# Nanobody design against a histidine phosphatase family protein

The target is a histidine phosphatase family protein, with the sequence: MYLARHGETEWSRNGRHTSHTDLPLTPEGEAQAQVLRLRLSGLSFDAVYSSPLQRAARSAEIAGFPDPRVTPLLREFDYGEYEGVTTREIHARRPGWELYKDGCPGGETPAQVYTRALEFIQICETTGGRVLAFAHGHILRAVAVAWLRLDIAAAAGLQLDVATLNRLREDPDHGRLLAMWNAP

The starting nanobody, numbered sequentially along its chain, is: QVQLVESGGGLVQAGDSLRVSCAGSGFSFKYSALGWFRQAPGKEREFVASILWTGEADYADSVRGRFTISRDNAESMMYLQMNSLKPEDTAVYYCAAALTTTTLRLRLSEVHYWGQGTQVTVSS

Folding the sequences together gives this model.
Amino acid sequence: MYLARHGETEWSRNGRHTSHTDLPLTPEGEAQAQVLRLRLSGLSFDAVYSSPLQRAARSAEIAGFPDPRVTPLLREFDYGEYEGVTTREIHARRPGWELYKDGCPGGETPAQVYTRALEFIQICETTGGRVLAFAHGHILRAVAVAWLRLDIAAAAGLQLDVATLNRLREDPDHGRLLAMWNAP
Amino acid sequence: QVQLVESGGGLVQAGDSLRVSCAGSGFSFKYSALGWFRQAPGKEREFVASILWTGEADYADSVRGRFTISRDNAESMMYLQMNSLKPEDTAVYYCAAALTTTTLRLRLSEVHYWGQGTQVTVSS
Repeated sequence: MYLARHGETEWSRNGRHTSHTDLPLTPEGEAQAQVLRLRLSGLSFDAVYSSPLQRAARSAEIAGFPDPRVTPLLREFDYGEYEGVTTREIHARRPGWELYKDGCPGGETPAQVYTRALEFIQICETTGGRVLAFAHGHILRAVAVAWLRLDIAAAAGLQLDVATLNRLREDPDHGRLLAMWNAP
Repeated sequence: QVQLVESGGGLVQAGDSLRVSCAGSGFSFKYSALGWFRQAPGKEREFVASILWTGEADYADSVRGRFTISRDNAESMMYLQMNSLKPEDTAVYYCAAALTTTTLRLRLSEVHYWGQGTQVTVSS
């Protein structure tokens, strides 16, 4: 299972939480997706998935996959009242707030995001073969920790930059592995 | 644990209306495609209606214009309003959920979760 975070948007550049706000890629974000195309060249996939948000779908298109299977299970963590707000702004009102502990008012809880990460893994296992997914920073962290059967709180320790490539796999001898993470 | 529980079935006269309901729990209800299928005695289970996570709906030709599917994500409820009922609509009605779909019409092979069904009987 290969996981790609979408390229840069205006709000990923300035640290604003973006879930349902359907921002386009910046010109740099499109250039980053061209680099993803090169990294993915020579690989074939039995299925390609994308979040319904244009930043993910457009990244997939530029990376050489213009017709991915769209699923809302790959939507970003629903930030609710924190949509478009920075972590610094949140902490000004709520010191000690942590996404994977506290969730977002009017949005999702960590448990809800963990549940749909597990559901996405179930879809990938049913499909079989090599799968590629284009999605967002926190949902992909949740998929990784759910794959490893870890508590969702462990996702806080995973850095995931825009336009990076990640790999989860199952090894006959070692079980479920995080084989590649945050690869430029 | 995933559950889909239908309710609201019963016996009605031809031309009447009936609303059946489905309560979902244990899965990502608001992000699932949902639908209704029905099975009459001695027949295969057939598509009735579906509604995507976007709210877009599709219907079998035999019910289009008479039936309306809807969803309430806040209450994790799906509904089928059935108007102008005919004896041919007599069947067990099944709630269905799919975690992903590529088309507006929910196909039998895409269903991940089923309810136990509710009987609707339309007498002449």

All structures and outcomes here come from computation rather than experiment.

## The CDR3 contact and its neighbouring loops

Following S32Y/E56D/T100V, the binder is predicted to bind far less tightly than the starting design, our first template. Originally, T100 in CDR3 rests against the target's I123, while S32 in CDR1 and E56 in CDR2 make no lasting contact. The mutant cannot be placed reliably, so its contacts offer no explanation.

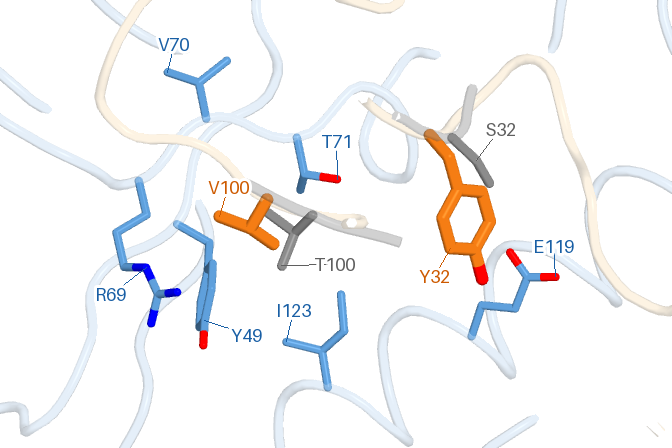
T100V and S32Y near the target's Y49, R69, E119 and I123, with old side chains in gray, new ones in orange and target residues in blue. The close-ups each come from a single predicted structure, whose polar contacts are dashed; the description keeps to bonds found in a majority of the models.

Our model suggests that L99A/T100V greatly hinders recognition of the target. In the template, the CDR3 leucine lies against the target's E119 and I123. Shortening it may remove support that nothing replaces, although no dependable pose emerges to confirm this.

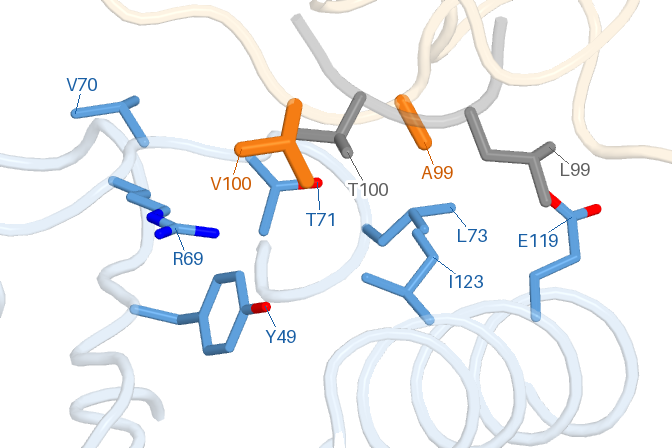
L99A and T100V with the target's T71, L73, E119 and I123.

When it comes to W53E/L99A/T100V, predicted binding stays about where it was. In CDR2, W53 covers the target's P52 and P72; E53 keeps P72 and forms a salt bridge with R75. A99 touches the target's L73 and hydrogen-bonds through its backbone to T71, while V100 moves from I123 to R69. Only W53E separates this mutant from the previous one, so it accounts for the recovery, plausibly through the new charge pair. The template is unchanged.

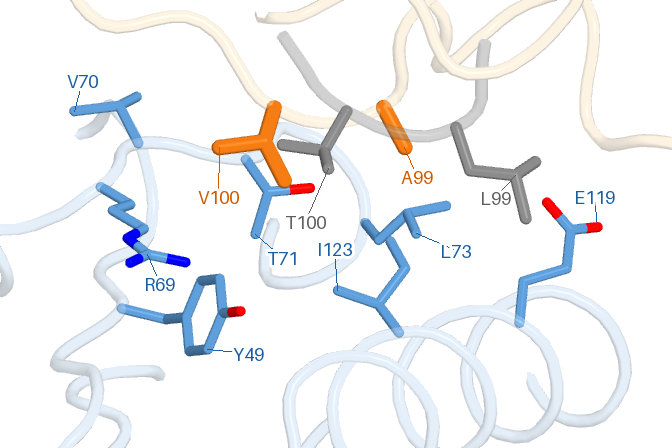
L99A and T100V beside the target's R69, T71 and L73.

For S32Y/L99A, the computed affinity goes up, and this mutant becomes the template. Y32 reaches target residues that serine does not, leaning on L73 and hydrogen-bonding to E119. A99 gives up E119, keeps I123 and makes the backbone bond to T71. The binder's Y31 also gains a hydrogen bond to the target's E108, while its K30 loses a salt bridge to D78. The larger residue at 32 may complement the smaller one at 99.

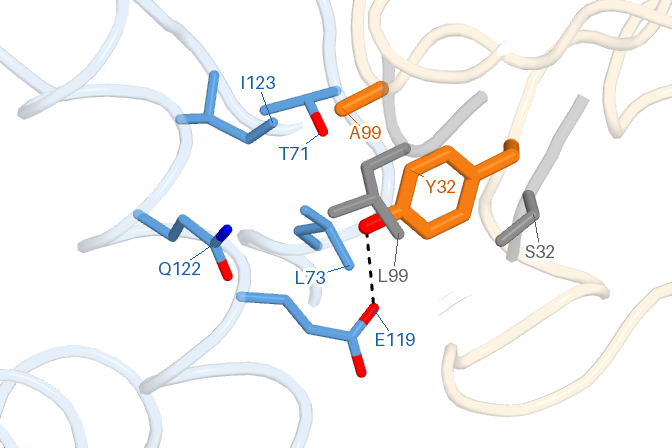
L99A and S32Y with the target's T71, L73, E119 and I123.

## The CDR1 and CDR2 face

The F27V/Y31E/Y32D mutant's predicted affinity sinks far below the template's, and its position on the target is uncertain. F27 only grazes the target, but Y31 lies against its P72 and R116, and Y32 against L73. Replacing both rings with acids probably sacrifices this packing and brings negative charge near the target's E108 and E119.

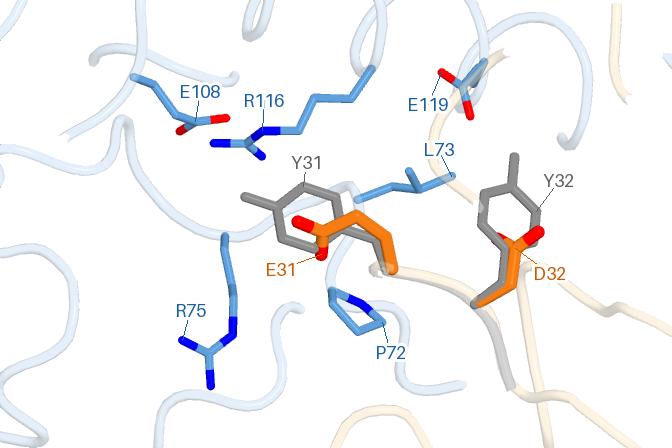
Y31E and Y32D laid onto the earlier design's pose, near the target's P72, L73, E108, R116 and E119.

Following K30G/W53E/T100V, the binder is expected to bind more tightly, and all three swaps enter the template. Position 30 has no stable contact before or after. E53 trades tryptophan's contact with the target's V70 for the R75 salt bridge, retaining P72. V100 keeps the target's Y49 and R69 but leaves T71, and the binder's Y31, Y32 and A99 each gain packing. The salt bridge is a likely contributor, though no swap is isolated here.

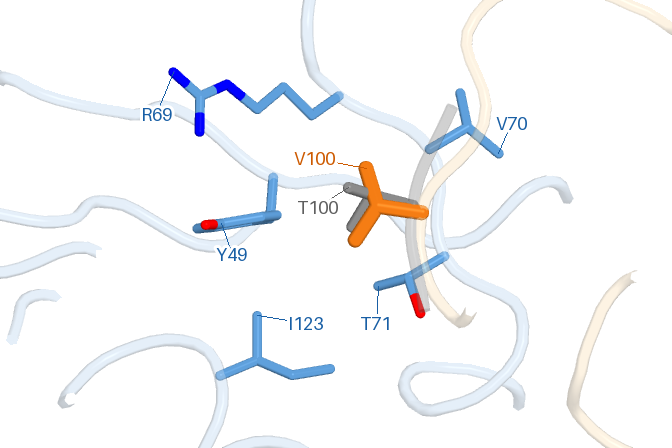
T100V with the target's Y49, R69 and T71.

Our model suggests that F27K/Y32I severely weakens recognition, leaving no credible pose. Isoleucine lacks the reach and hydroxyl with which Y32 spans the target's L73 and E119. F27 scarcely meets the target, but a lysine there could also disturb the shape of CDR1.

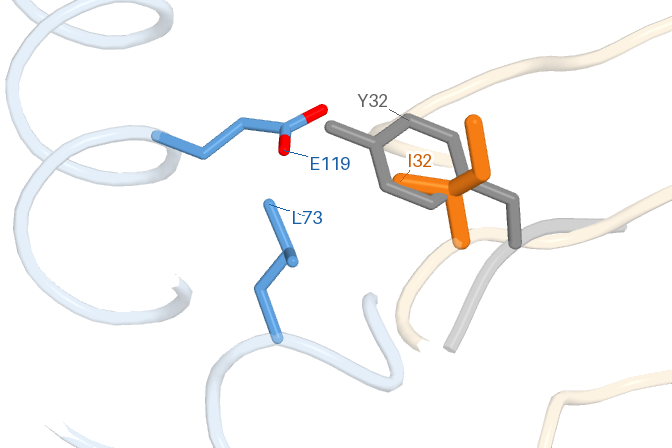
Y32I beside the target's L73 and E119.

With S28N/E53W, modelled binding gets much worse, and the binder finds no reliable placement. In the template, S28 of CDR1 touches the target's R116 and holds E119 through both backbone and hydroxyl. Asparagine may not reproduce that geometry, and tryptophan cannot form the salt bridge to the target's R75.

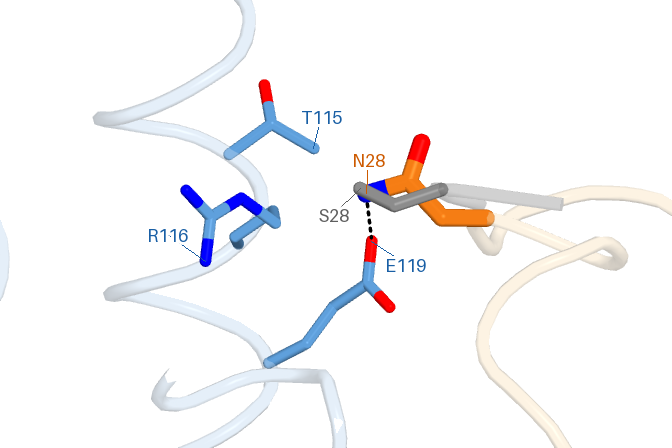
S28N near the target's T115, R116 and E119.

For Y31D/E53F/T101V, the computed affinity falls steeply, again without a trustworthy pose. The swaps remove a ring nestled among the target's P72, R75, E108 and R116, along with the acid paired with R75. T101 in CDR3 bonds to the target's V70 backbone to backbone, which valine could in principle preserve, so the first two swaps are the likelier causes.

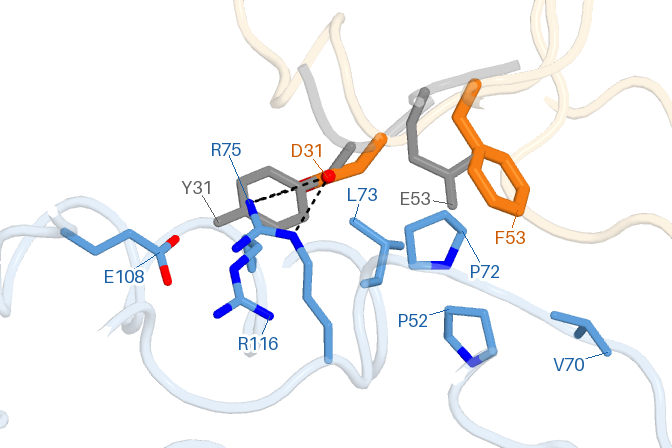
Y31D and E53F with the target's P72, R75, E108 and R116.

## The rim of the interface

The F27L/V100D mutant's affinity probably stays level with the template's. Leucine, like phenylalanine, merely brushes the target's E119. D100 still lies against the target's Y49 and R69 and adds T71, but forms no salt bridge, while the binder's Y32 and A99 each lose some packing. Position 100 seems to accept short side chains of differing polarity. Neither swap is kept.

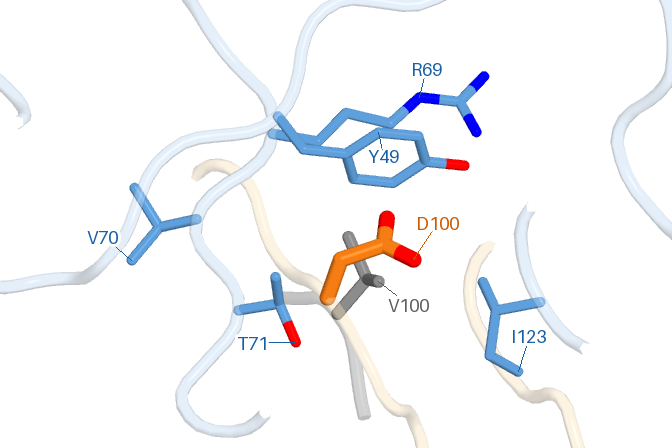
V100D with the target's Y49, R69 and T71.

Following L52A/H112N, the binder is predicted to bind more tightly, giving a new template. Position 52 in CDR2 has no persistent contact as either residue, and N112 in CDR3 loses the histidine's contact with the target's I123. The contacts do not explain the gain; the smaller side chains may let the loops settle more favorably.

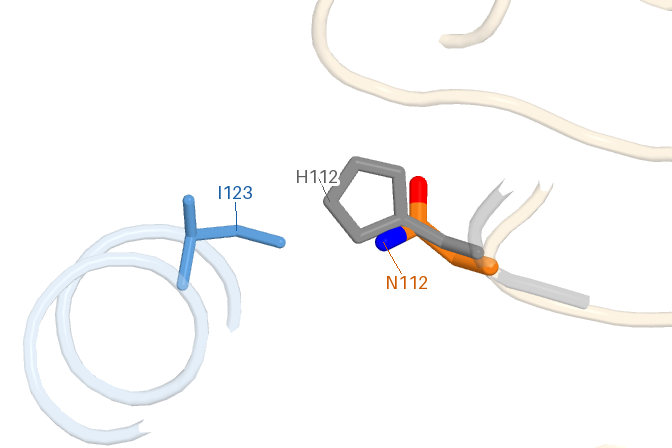
H112N near the target's I123.

Our model suggests that S28R/T54V hinders recognition. Arginine keeps the backbone bond to the target's E119, packs along Q112, T115, R116 and E119, hydrogen-bonds to the Q112 backbone and forms a salt bridge with E108. Position 54 in CDR2 only skims the target's R75 either way. The added contacts may fail to repay the loss of serine's hydroxyl bond to E119 and the cost of ordering a long side chain.

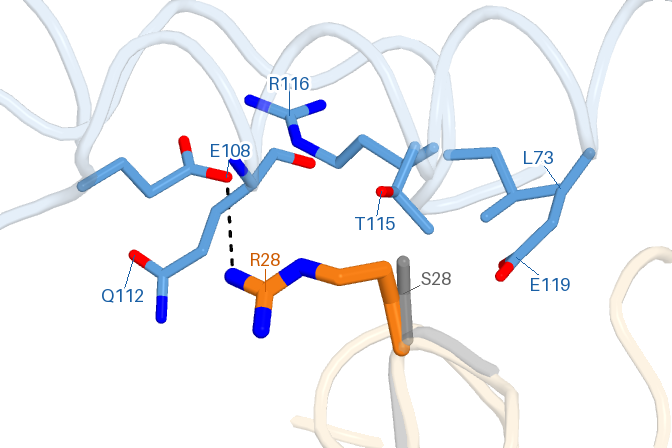
S28R with the target's E108, Q112, T115, R116 and E119.

## The CDR1 surface around position 31

As for S28V/Y31M, predicted binding gets far worse. V28 packs against the target's T115, R116 and E119 and retains the backbone bond, but has no hydroxyl to offer. M31 keeps the target's P72 and R116 while losing R75 and E108. Both side-chain hydrogen bonds to the target's glutamates disappear, and nonpolar packing appears to be a poor substitute.

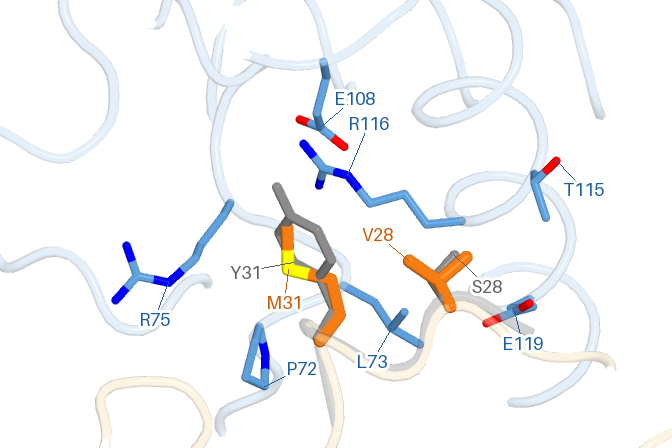
Y31M and S28V with the target's P72, R75, E108, R116 and E119.

For Y31F/E53D, the computed affinity is essentially flat, and the template stands. F31 loses the hydrogen bond to the target's E108 but keeps all of tyrosine's packing and adds L73. D53, though shorter than glutamate, still touches the target's P72 and pairs with R75. This suggests that the ring at 31 and the charge at 53 matter more than the hydroxyl or the acid's length.

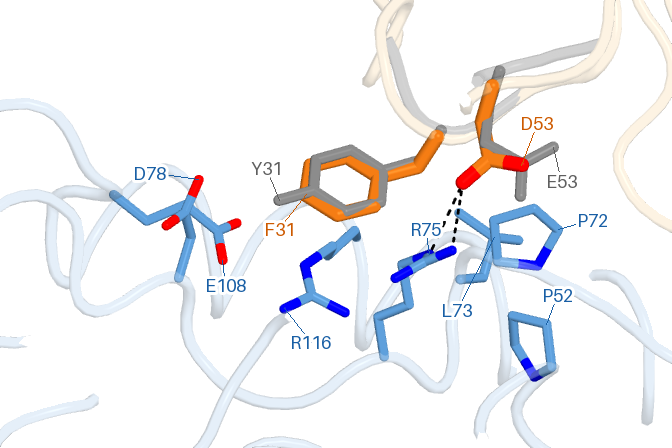
Y31F and E53D with the target's P72, L73, R75, E108 and R116.

The Y31K/Y32F mutant's affinity probably drops below the template's. K31 reaches the target's P72 and R116 but loses R75 and E108, and its positive charge may sit poorly near the two arginines. F32 preserves packing on the target's L73 and E119 but cannot hydrogen-bond to the latter. Either loss could contribute.

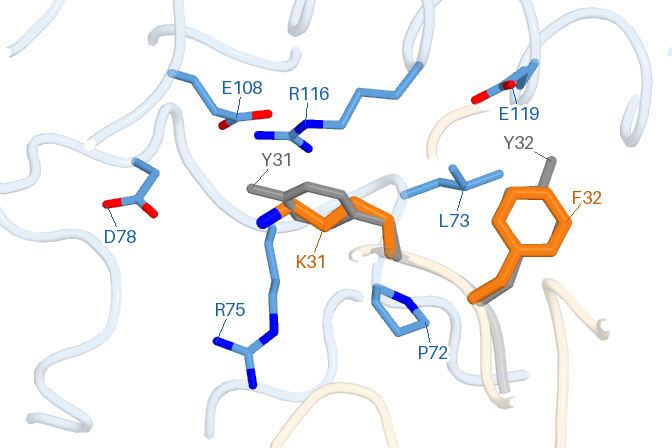
Y31K and Y32F with the target's P72, L73, R75, E108, R116 and E119.

Following Y31F/E53W/V100Q, the binder is expected to bind far less tightly. W53 touches the target's P72 without the R75 salt bridge, and F31 retains only P72 and R116. Q100 keeps the target's Y49 and R69 but loses I123, which the binder's N112 now meets. Since F31 is tolerated alongside D53, losing the acid is a plausible cause, though glutamine may share the blame.

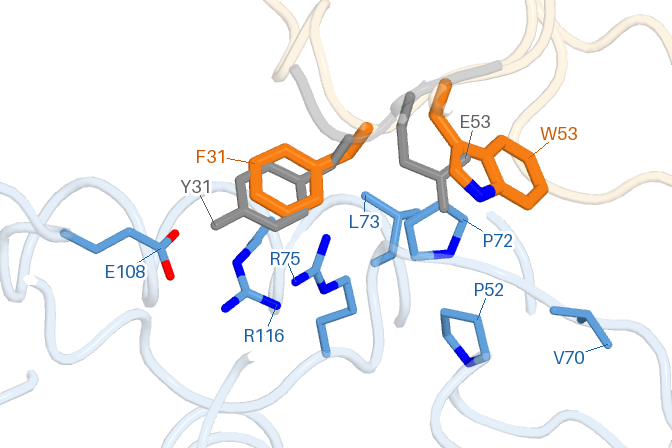
Y31F and E53W with the target's P72, R75, E108 and R116.

## What the target surface asks of a binder

The best design carries K30G/S32Y/L52A/W53E/L99A/T100V/H112N. It has a confidently modelled interface and is predicted to bind far better than the starting nanobody.

Its sequence is: QVQLVESGGGLVQAGDSLRVSCAGSGFSFGYYALGWFRQAPGKEREFVASIAETGEADYADSVRGRFTISRDNAESMMYLQMNSLKPEDTAVYYCAAAAVTTTLRLRLSEVNYWGQGTQVTVSS

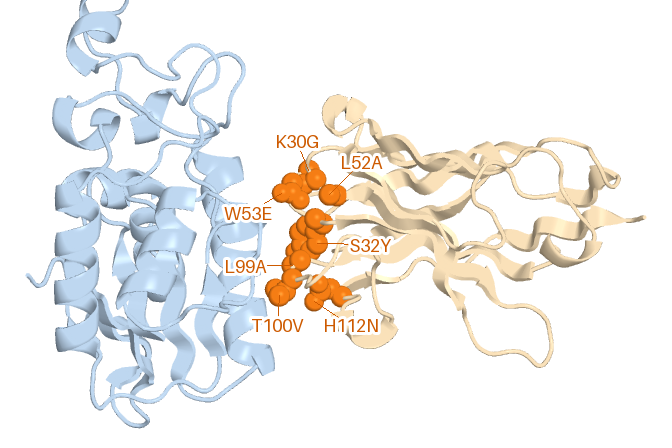
The final complex, with the target in pale blue, the binder in pale orange and side chains that differ from the start as orange spheres.

In CDR1, the predictions favor serine at 28 and tyrosine at 32, both hydrogen-bonded to the target's helical E119, with the tyrosine also covering L73. Between them, they favor an aromatic ring at 31, packed among the target's P72, R75, E108 and R116. In CDR2, an acid at 53, glutamate or aspartate, suits the target's R75.

In CDR3, alanine at 99 allows a backbone bond to the target's T71, and fares well when accompanied by Y32 or E53. A short side chain at 100 fits against the target's Y49 and R69. Smaller residues at binder positions 52 and 112 are favored as a pair, for reasons the contacts leave open.

The predictions argue against larger residues at 28, non-aromatic residues at 31, replacing Y32, and exchanging the acid at 53 for a ring, although each of these is seen only alongside other swaps. Keeping a few well-matched polar contacts, supported by aromatic packing, appears to serve this target better than simply adding contacts.